The target is an acyl carrier protein from Bacteroidota: MKNQEIIEKINGFLVEEFEVDADKITPEANLKETLGLDSLDYVDLVVVIESNFGFKVKGEDFVGIVNFQDFYNYILSKVGEKQEVK

The starting antibody Fv, numbered sequentially along each chain, is: VH: EVQLVESGGGLVQPGRSLRLSCTASGFKFLYYSMSWVRQAPGKGLEWVAEIRYKVKNYHTEYAESVKGRFTISRDDSKSIVYLQMNSLRTEDTALYYCTRRRRVRRPYRGYRYSYLDVWGKGTTVTVSS VL: DIQMTQSPSSVSASVGDRVTITCRASQSISNELNWYQQKPGKAPKLLIYAASRLQSGVPSRFSGSGSGTDFTLTISSLQPEDFASYFCQQSYSDRLTFGGGTKVEME

Every structure and binding outcome here is computed rather than measured.

Problem. We begin with heavy K28H + light D94N. Heavy Lys28, in CDR-H1, rests against target Ala22, while light Asp94, in CDR-L3, has no stable contact. Is this variant worth pursuing for binding?

Solution. No, it is predicted to bind worse, so we keep the starting design. Heavy His28 touches target Ala22 and Asp23, but heavy Tyr32 loses its hydrogen bond to the target Ala22 backbone. That loss may matter, though neither mutation can be blamed individually.

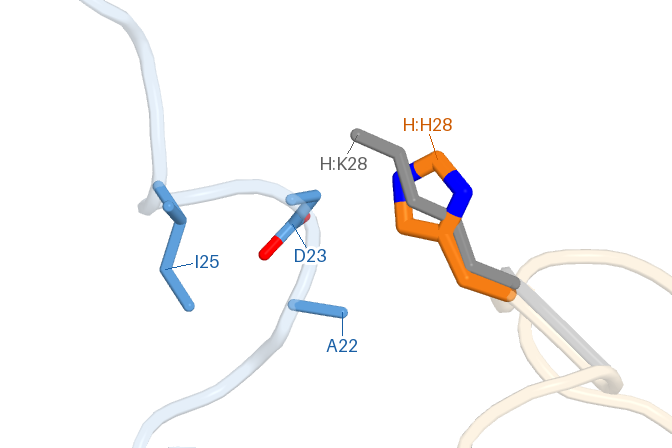
Heavy K28H is shown with the old side chain gray, the new one orange, and target Ala22, Asp23 and Ile25 blue. Dashes in these pictures mark polar contacts in a single prediction; a bond that most other predictions lack is treated as absent in the text.

Problem. In CDR-H3, heavy Arg103 forms a salt bridge with target Glu16, heavy Arg105 grazes target Glu17, and heavy Tyr108 lies against target Leu40 and Val43 while its backbone bonds to Asp44. Verdict on heavy R103F+R105N+Y108S?

Solution. Beneficial in the prediction, making this the best design so far. Heavy Phe103 still touches target Glu16, heavy Asn105 bonds backbone to backbone with target Glu17, and heavy Ser108 adds a hydrogen bond to target Asp44. Compact polar residues may suit this acidic surface, but the credit belongs to the set.

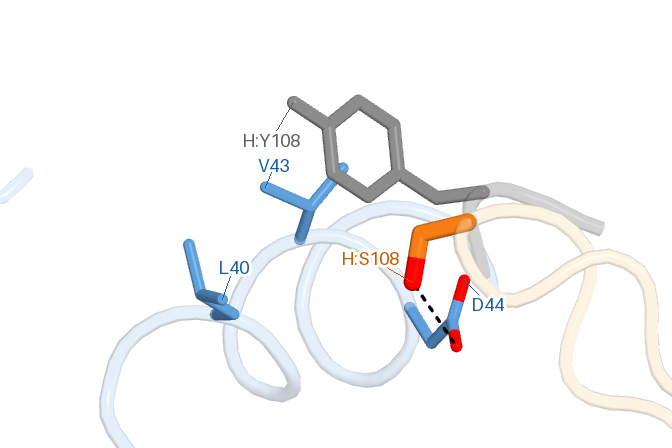
Heavy Y108S is shown with target Leu40, Val43 and Asp44.

Problem. Heavy Lys28 touches target Ala22, heavy Tyr32 covers target Val15 and Ala22, and heavy Arg109 in CDR-H3 pairs with target Asp38 and Asp41. Does heavy K28V+Y32T+R109H hold the target more tightly?

Solution. Seemingly not; its predicted grip loosens greatly. Heavy Val28 keeps the old contact, but heavy Thr32 makes no lasting one. Heavy His109 touches target Leu40 and Asp41 and bonds to Asp44, without the salt bridges. Losing aromatic packing and charge pairing could both contribute.

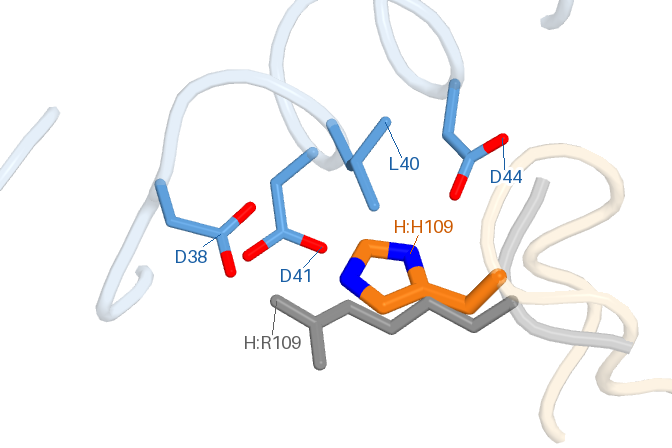
Heavy R109H is shown with target Asp38, Leu40, Asp41 and Asp44.

Problem. Now take heavy Y32K alone. Besides covering target Val15 and Ala22, this CDR-H1 tyrosine hydrogen-bonds to the latter's backbone. Is the variant worth pursuing?

Solution. No, it is predicted to bind far worse. Its placement is too uncertain to read new contacts, but lysine plausibly cannot replace a ring lying on nonpolar side chains.

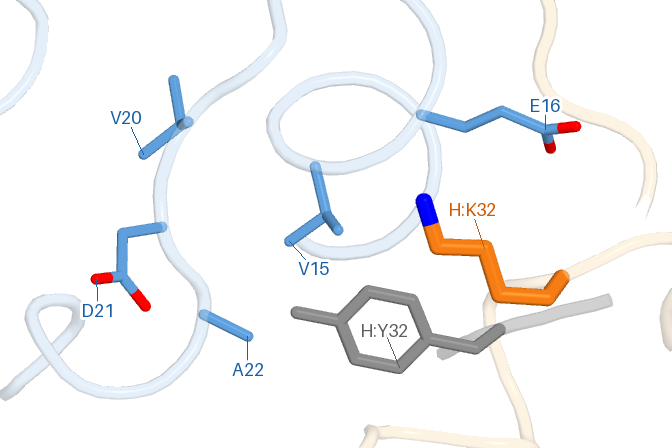
Heavy Y32K is shown with target Val15, Glu16, Val20, Asp21 and Ala22.

Problem. In CDR-H3, heavy Val104 sits against target Glu19, and heavy Leu116 has no regular partner on the target. Verdict on heavy V104S+L116M?

Solution. Beneficial, as computed, and both mutations are carried forward. Heavy Ser104 stays against target Glu19, and heavy Met116 remains out of steady contact. Hydrogen bonds appear from heavy Ser33 to target Glu16 and from heavy Tyr113 to target Glu19. The loops may settle better, through either mutation or both.

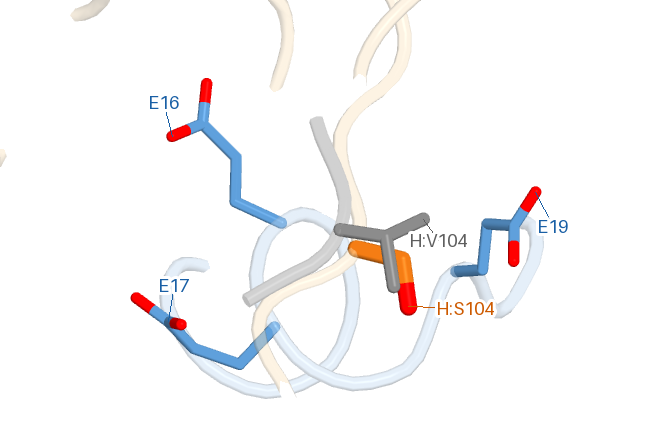
Heavy V104S is shown with target Glu16, Glu17 and Glu19.

Problem. Heavy Lys56, in CDR-H2, makes a salt bridge with target Glu17. Does heavy K56Y hold on more tightly?

Solution. Seemingly not; the modelled grip loosens. Heavy Tyr56 leans on target Glu16 and hydrogen-bonds to Glu17, while heavy Tyr31 and Ser33 lose hydrogen bonds. The neutral ring apparently fails to repay these losses and the missing salt bridge.

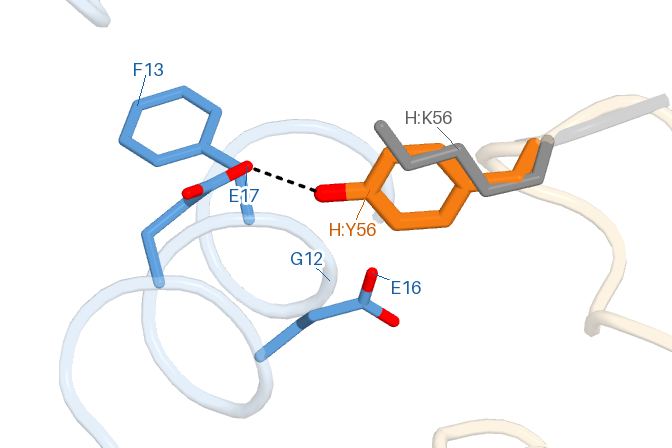
Heavy K56Y is shown with target Gly12, Phe13, Glu16 and Glu17.

Problem. Heavy Leu30, in CDR-H1, touches target Glu8. Is heavy L30K worth pursuing?

Solution. Not for binding, which is predicted to stay about the same, so leucine remains. Heavy Lys30 does form a salt bridge with target Glu8, but the cost of taking water away from the charges may cancel the gain.

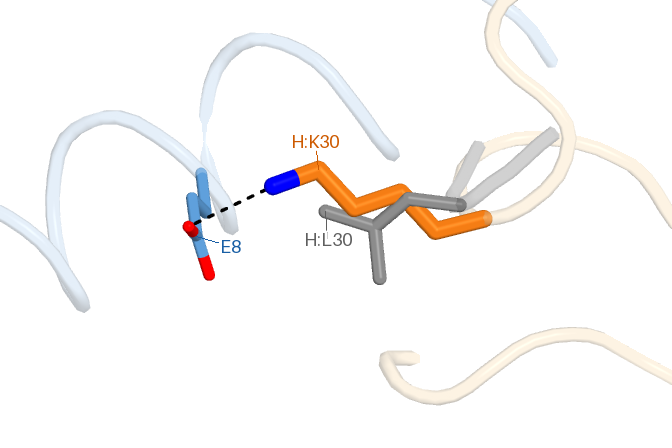
Heavy L30K is shown with target Glu8.

Problem. Heavy Tyr53, in CDR-H2, lies over target Gly12 and Glu16 and bonds to the glycine's backbone. Heavy Phe103 and Ser104 touch target Glu16 and Glu19, respectively. Verdict on heavy Y53F+F103R+S104F?

Solution. Detrimental, by prediction. Each new side chain keeps its packing partners, but heavy Phe53 lacks the hydrogen bond, and heavy Arg103 does not recover its original salt bridge. Heavy Asn105 also loses a hydrogen bond to target Glu17. We cannot separate these possible causes.

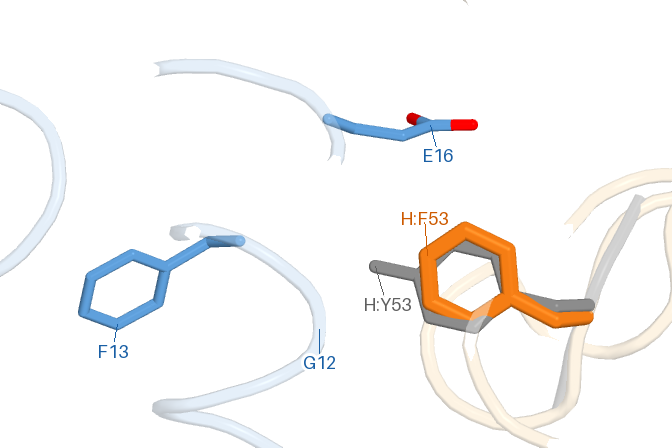
Heavy Y53F is shown with target Gly12, Phe13 and Glu16.

Problem. Light Asn31, in CDR-L1, has no persistent contact with the target. Does light N31S tighten the hold?

Solution. Seemingly not; the computed grip stays similar, and we leave the mutation behind. Light Ser31 finds no partner either, which probably explains the indifference despite some shifts in heavy-chain contacts.

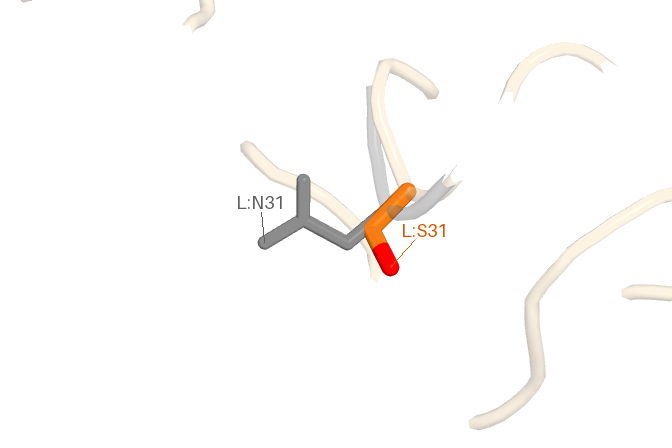
Light N31S is shown with no target residue near enough to draw.

Problem. Heavy Asn105 hydrogen-bonds to target Glu17, and heavy Ser108 to target Asp44 and the Leu40 backbone. Is heavy N105D+S108R worth pursuing?

Solution. No, it is expected to bind far worse. Heavy Asp105 puts a negative charge beside target Glu17, and heavy Arg108 rests on target Val43 and Asp44 without serine's bonds. Repulsion and lost hydrogen bonding are both plausible causes.

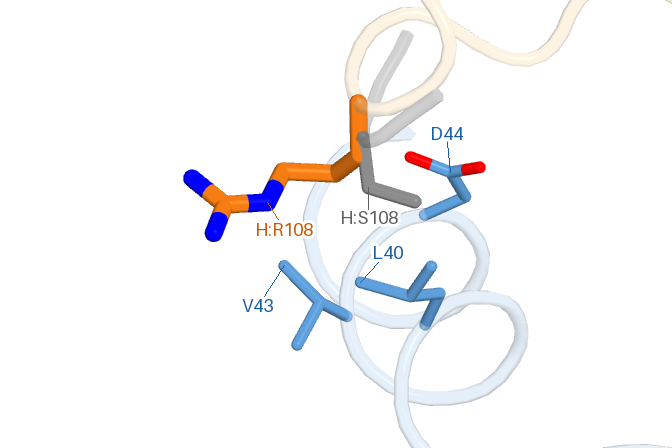
Heavy S108R is shown with target Leu40, Val43 and Asp44.

Problem. Heavy Phe103 touches target Glu16, heavy Ser108 bonds to target Leu40 and Asp44, and heavy Arg109 pairs with target Asp38 and Asp41. Verdict on heavy F103L+S108I+R109N?

Solution. Strongly detrimental in the prediction. No reliable arrangement of the complex emerges, so we can only suspect that removing a hydroxyl and a positive charge beside the aspartates is costly.

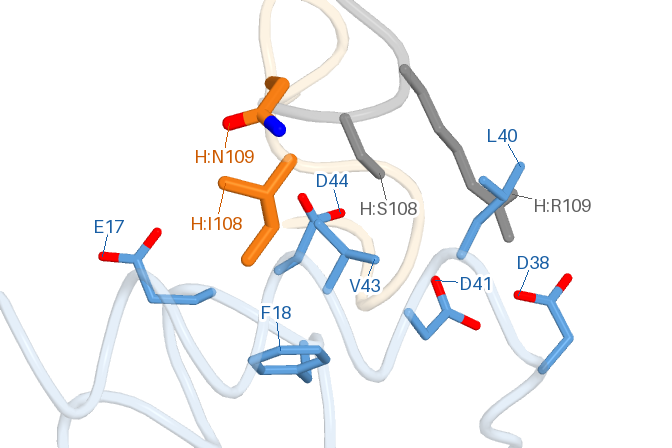
Heavy S108I+R109N is overlaid on the earlier design's pose, with target residues including Asp38, Leu40, Asp41 and Asp44.

Problem. Heavy Ser104 touches target Glu19, heavy Asn105 bonds to target Glu17, and heavy Ser108 to target Leu40 and Asp44. Does heavy S104V+N105D+S108R hold on more tightly than the best design so far?

Solution. Seemingly not; its predicted grip loosens. Heavy Val104 keeps the old contact, heavy Asp105 only brushes target Glu16 and Glu17, and heavy Arg108 touches target Val47 and forms a salt bridge with Asp44. That bridge may explain why the setback is smaller than with heavy N105D+S108R, though the hydrogen bonds are still lost.

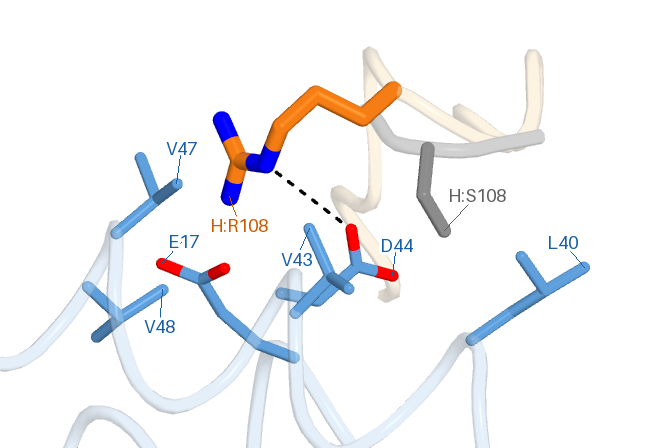
Heavy S108R is shown with target residues including Leu40, Val43, Asp44 and Val47.

Problem. Heavy Tyr31, in CDR-H1, spreads across target Glu8, Asn11, Gly12, Val15 and Ala22, hydrogen-bonding to the asparagine. Is heavy Y31G worth pursuing?

Solution. No, predicted binding is far worse. The variant cannot be placed with confidence, but glycine removes a broad packing surface and may also slacken the loop.

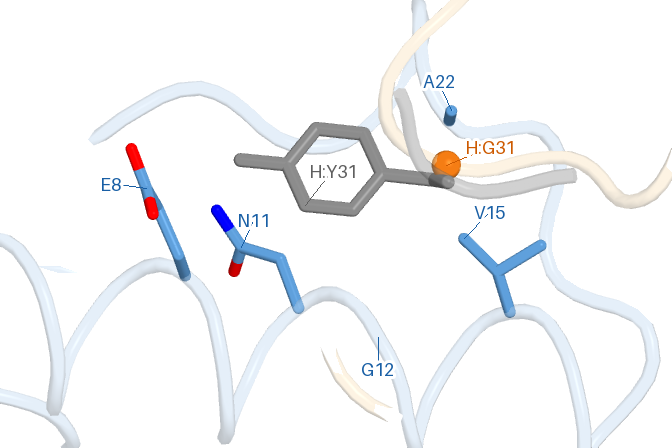
Heavy Y31G is shown with target Glu8, Asn11, Gly12, Val15 and Ala22.

Problem. Heavy Asn105 engages target Glu17 through both backbone and side chain. Verdict on heavy N105A?

Solution. Detrimental, as modelled. Heavy Ala105 hardly reaches target Glu17, and even the backbone bond disappears. This single mutation suggests that the amide helps hold the loop where its backbone can pair with the target's.

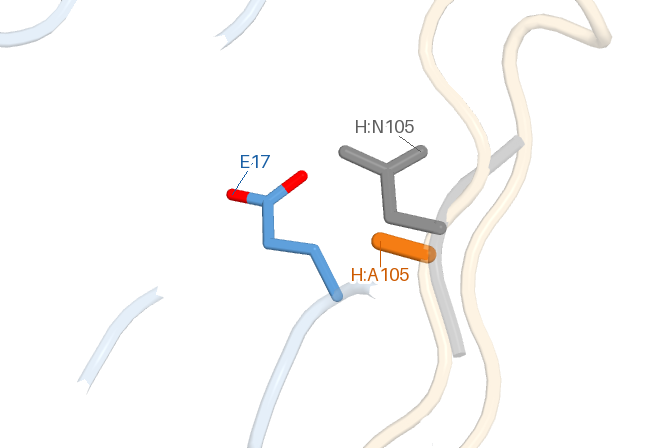
Heavy N105A is shown with target Glu17.

Problem. Heavy Tyr53 covers target Gly12 and Glu16 and hydrogen-bonds to the glycine's backbone. Does heavy Y53A hold the target more tightly?

Solution. Seemingly yes; the predicted gain is large, and this becomes the best design so far. Heavy Ala53 touches only target Glu16, while heavy Val55 moves from target Lys9 onto Gly12, Phe13 and Glu16. Removing the ring may let CDR-H2 settle against the helix. The earlier variant with heavy Phe53 lost the same bond but kept the bulk.

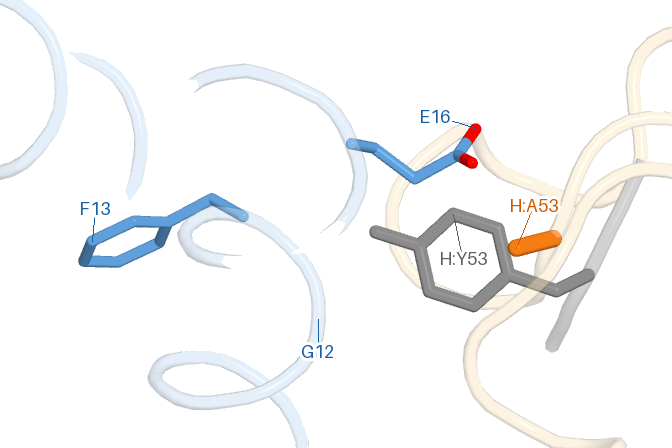
Heavy Y53A is shown with target Gly12, Phe13 and Glu16.

Problem. Heavy Arg52, in CDR-H2, forms a salt bridge with target Glu16. Is heavy R52E worth pursuing?

Solution. Not for binding; the prediction is essentially unchanged, and arginine stays. Heavy Glu52 has no stable contact, but heavy Lys56 switches from target Glu17 to Glu16, perhaps compensating.

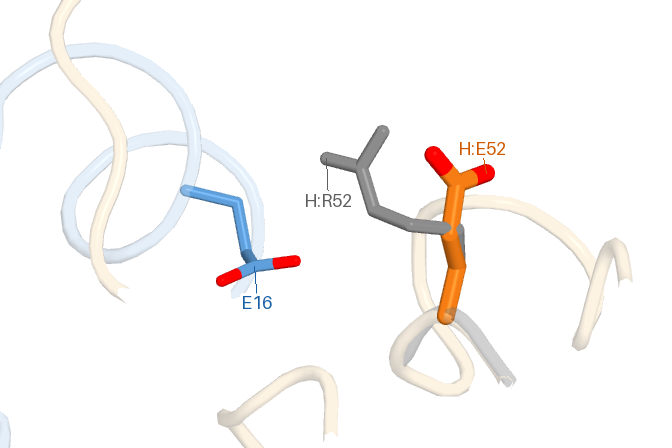
Heavy R52E is shown with target Glu16.

Problem. Light Tyr49, in the framework, just grazes target Glu19. Verdict on light Y49R?

Solution. Neutral, as computed, so it is not kept. Light Arg49 gains a salt bridge with target Glu19, which may add little because the heavy chain already engages that glutamate.

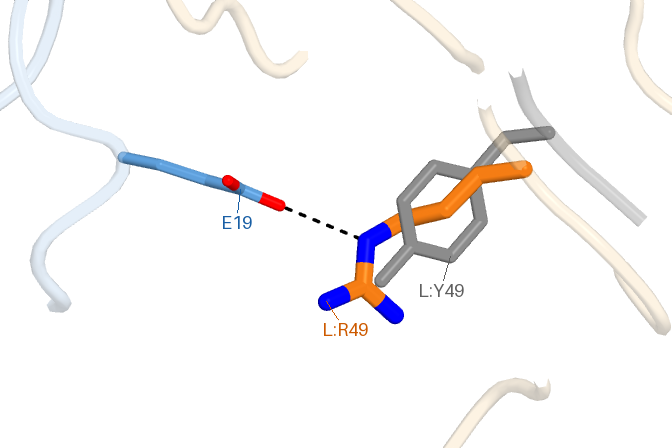
Light Y49R is shown with target Glu19.

Problem. Heavy Leu30 still rests against target Glu8. Does heavy L30T hold on more tightly?

Solution. Seemingly not; its predicted grip stays similar, and leucine is retained. Heavy Thr30 makes no lasting contact, which suggests, as the lysine trial does, that this position contributes little.

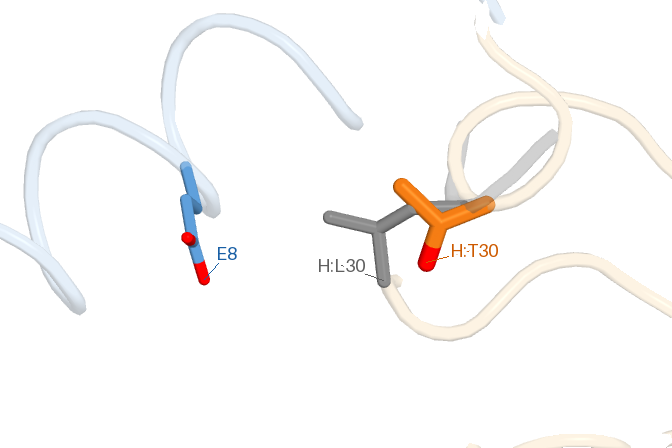
Heavy L30T is shown with target Glu8.

The best design overall carries heavy Y53A+R103F+V104S+R105N+Y108S+L116M and the original light chain. Its interface is modelled with confidence, and it is predicted to bind far better than the start.

Its sequence is: VH: EVQLVESGGGLVQPGRSLRLSCTASGFKFLYYSMSWVRQAPGKGLEWVAEIRAKVKNYHTEYAESVKGRFTISRDDSKSIVYLQMNSLRTEDTALYYCTRRRFSNRPSRGYRYSYMDVWGKGTTVTVSS VL: DIQMTQSPSSVSASVGDRVTITCRASQSISNELNWYQQKPGKAPKLLIYAASRLQSGVPSRFSGSGSGTDFTLTISSLQPEDFASYFCQQSYSDRLTFGGGTKVEME

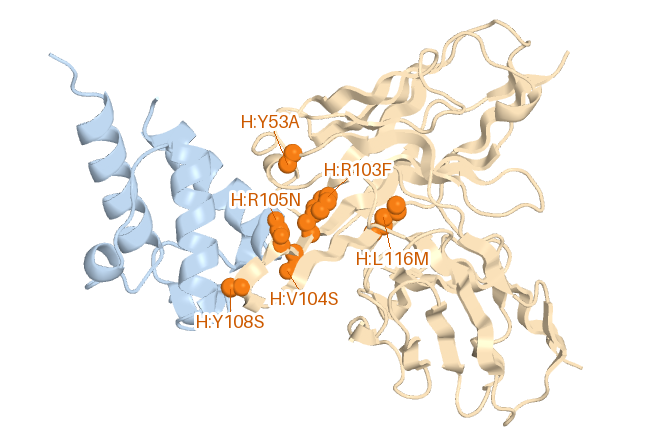
The final complex shows the target in pale blue and the binder in pale orange, with side chains that differ from the start as orange spheres.

What, then, does this target want from a binder? The predictions favor tyrosines at heavy 31 and 32, covering the patch around target Val15 and Ala22. In CDR-H2 they favor a small residue, alanine, at heavy 53, with heavy Val55 against the helix and heavy Lys56 near target Glu16 and Glu17. In CDR-H3 they favor neutral hydrogen-bonding residues, heavy Asn105 for target Glu17 and heavy Ser108 for target Asp44, while heavy Arg102, Arg106 and Arg109 meet target aspartates. The support for heavy Ser108 and Arg109 comes from combined mutations, and that for heavy Arg102 and Arg106 from contacts alone.

The predictions discourage removing those CDR-H1 rings or keeping a ring at heavy 53. They also disfavor combinations that put an acid at heavy 105, add bulk at heavy 108 or replace heavy Arg109. Acidic as this surface is, extra salt bridges from heavy 30 or light 49 bring no predicted gain, so fit and well-placed hydrogen bonds appear to matter more than added positive charge.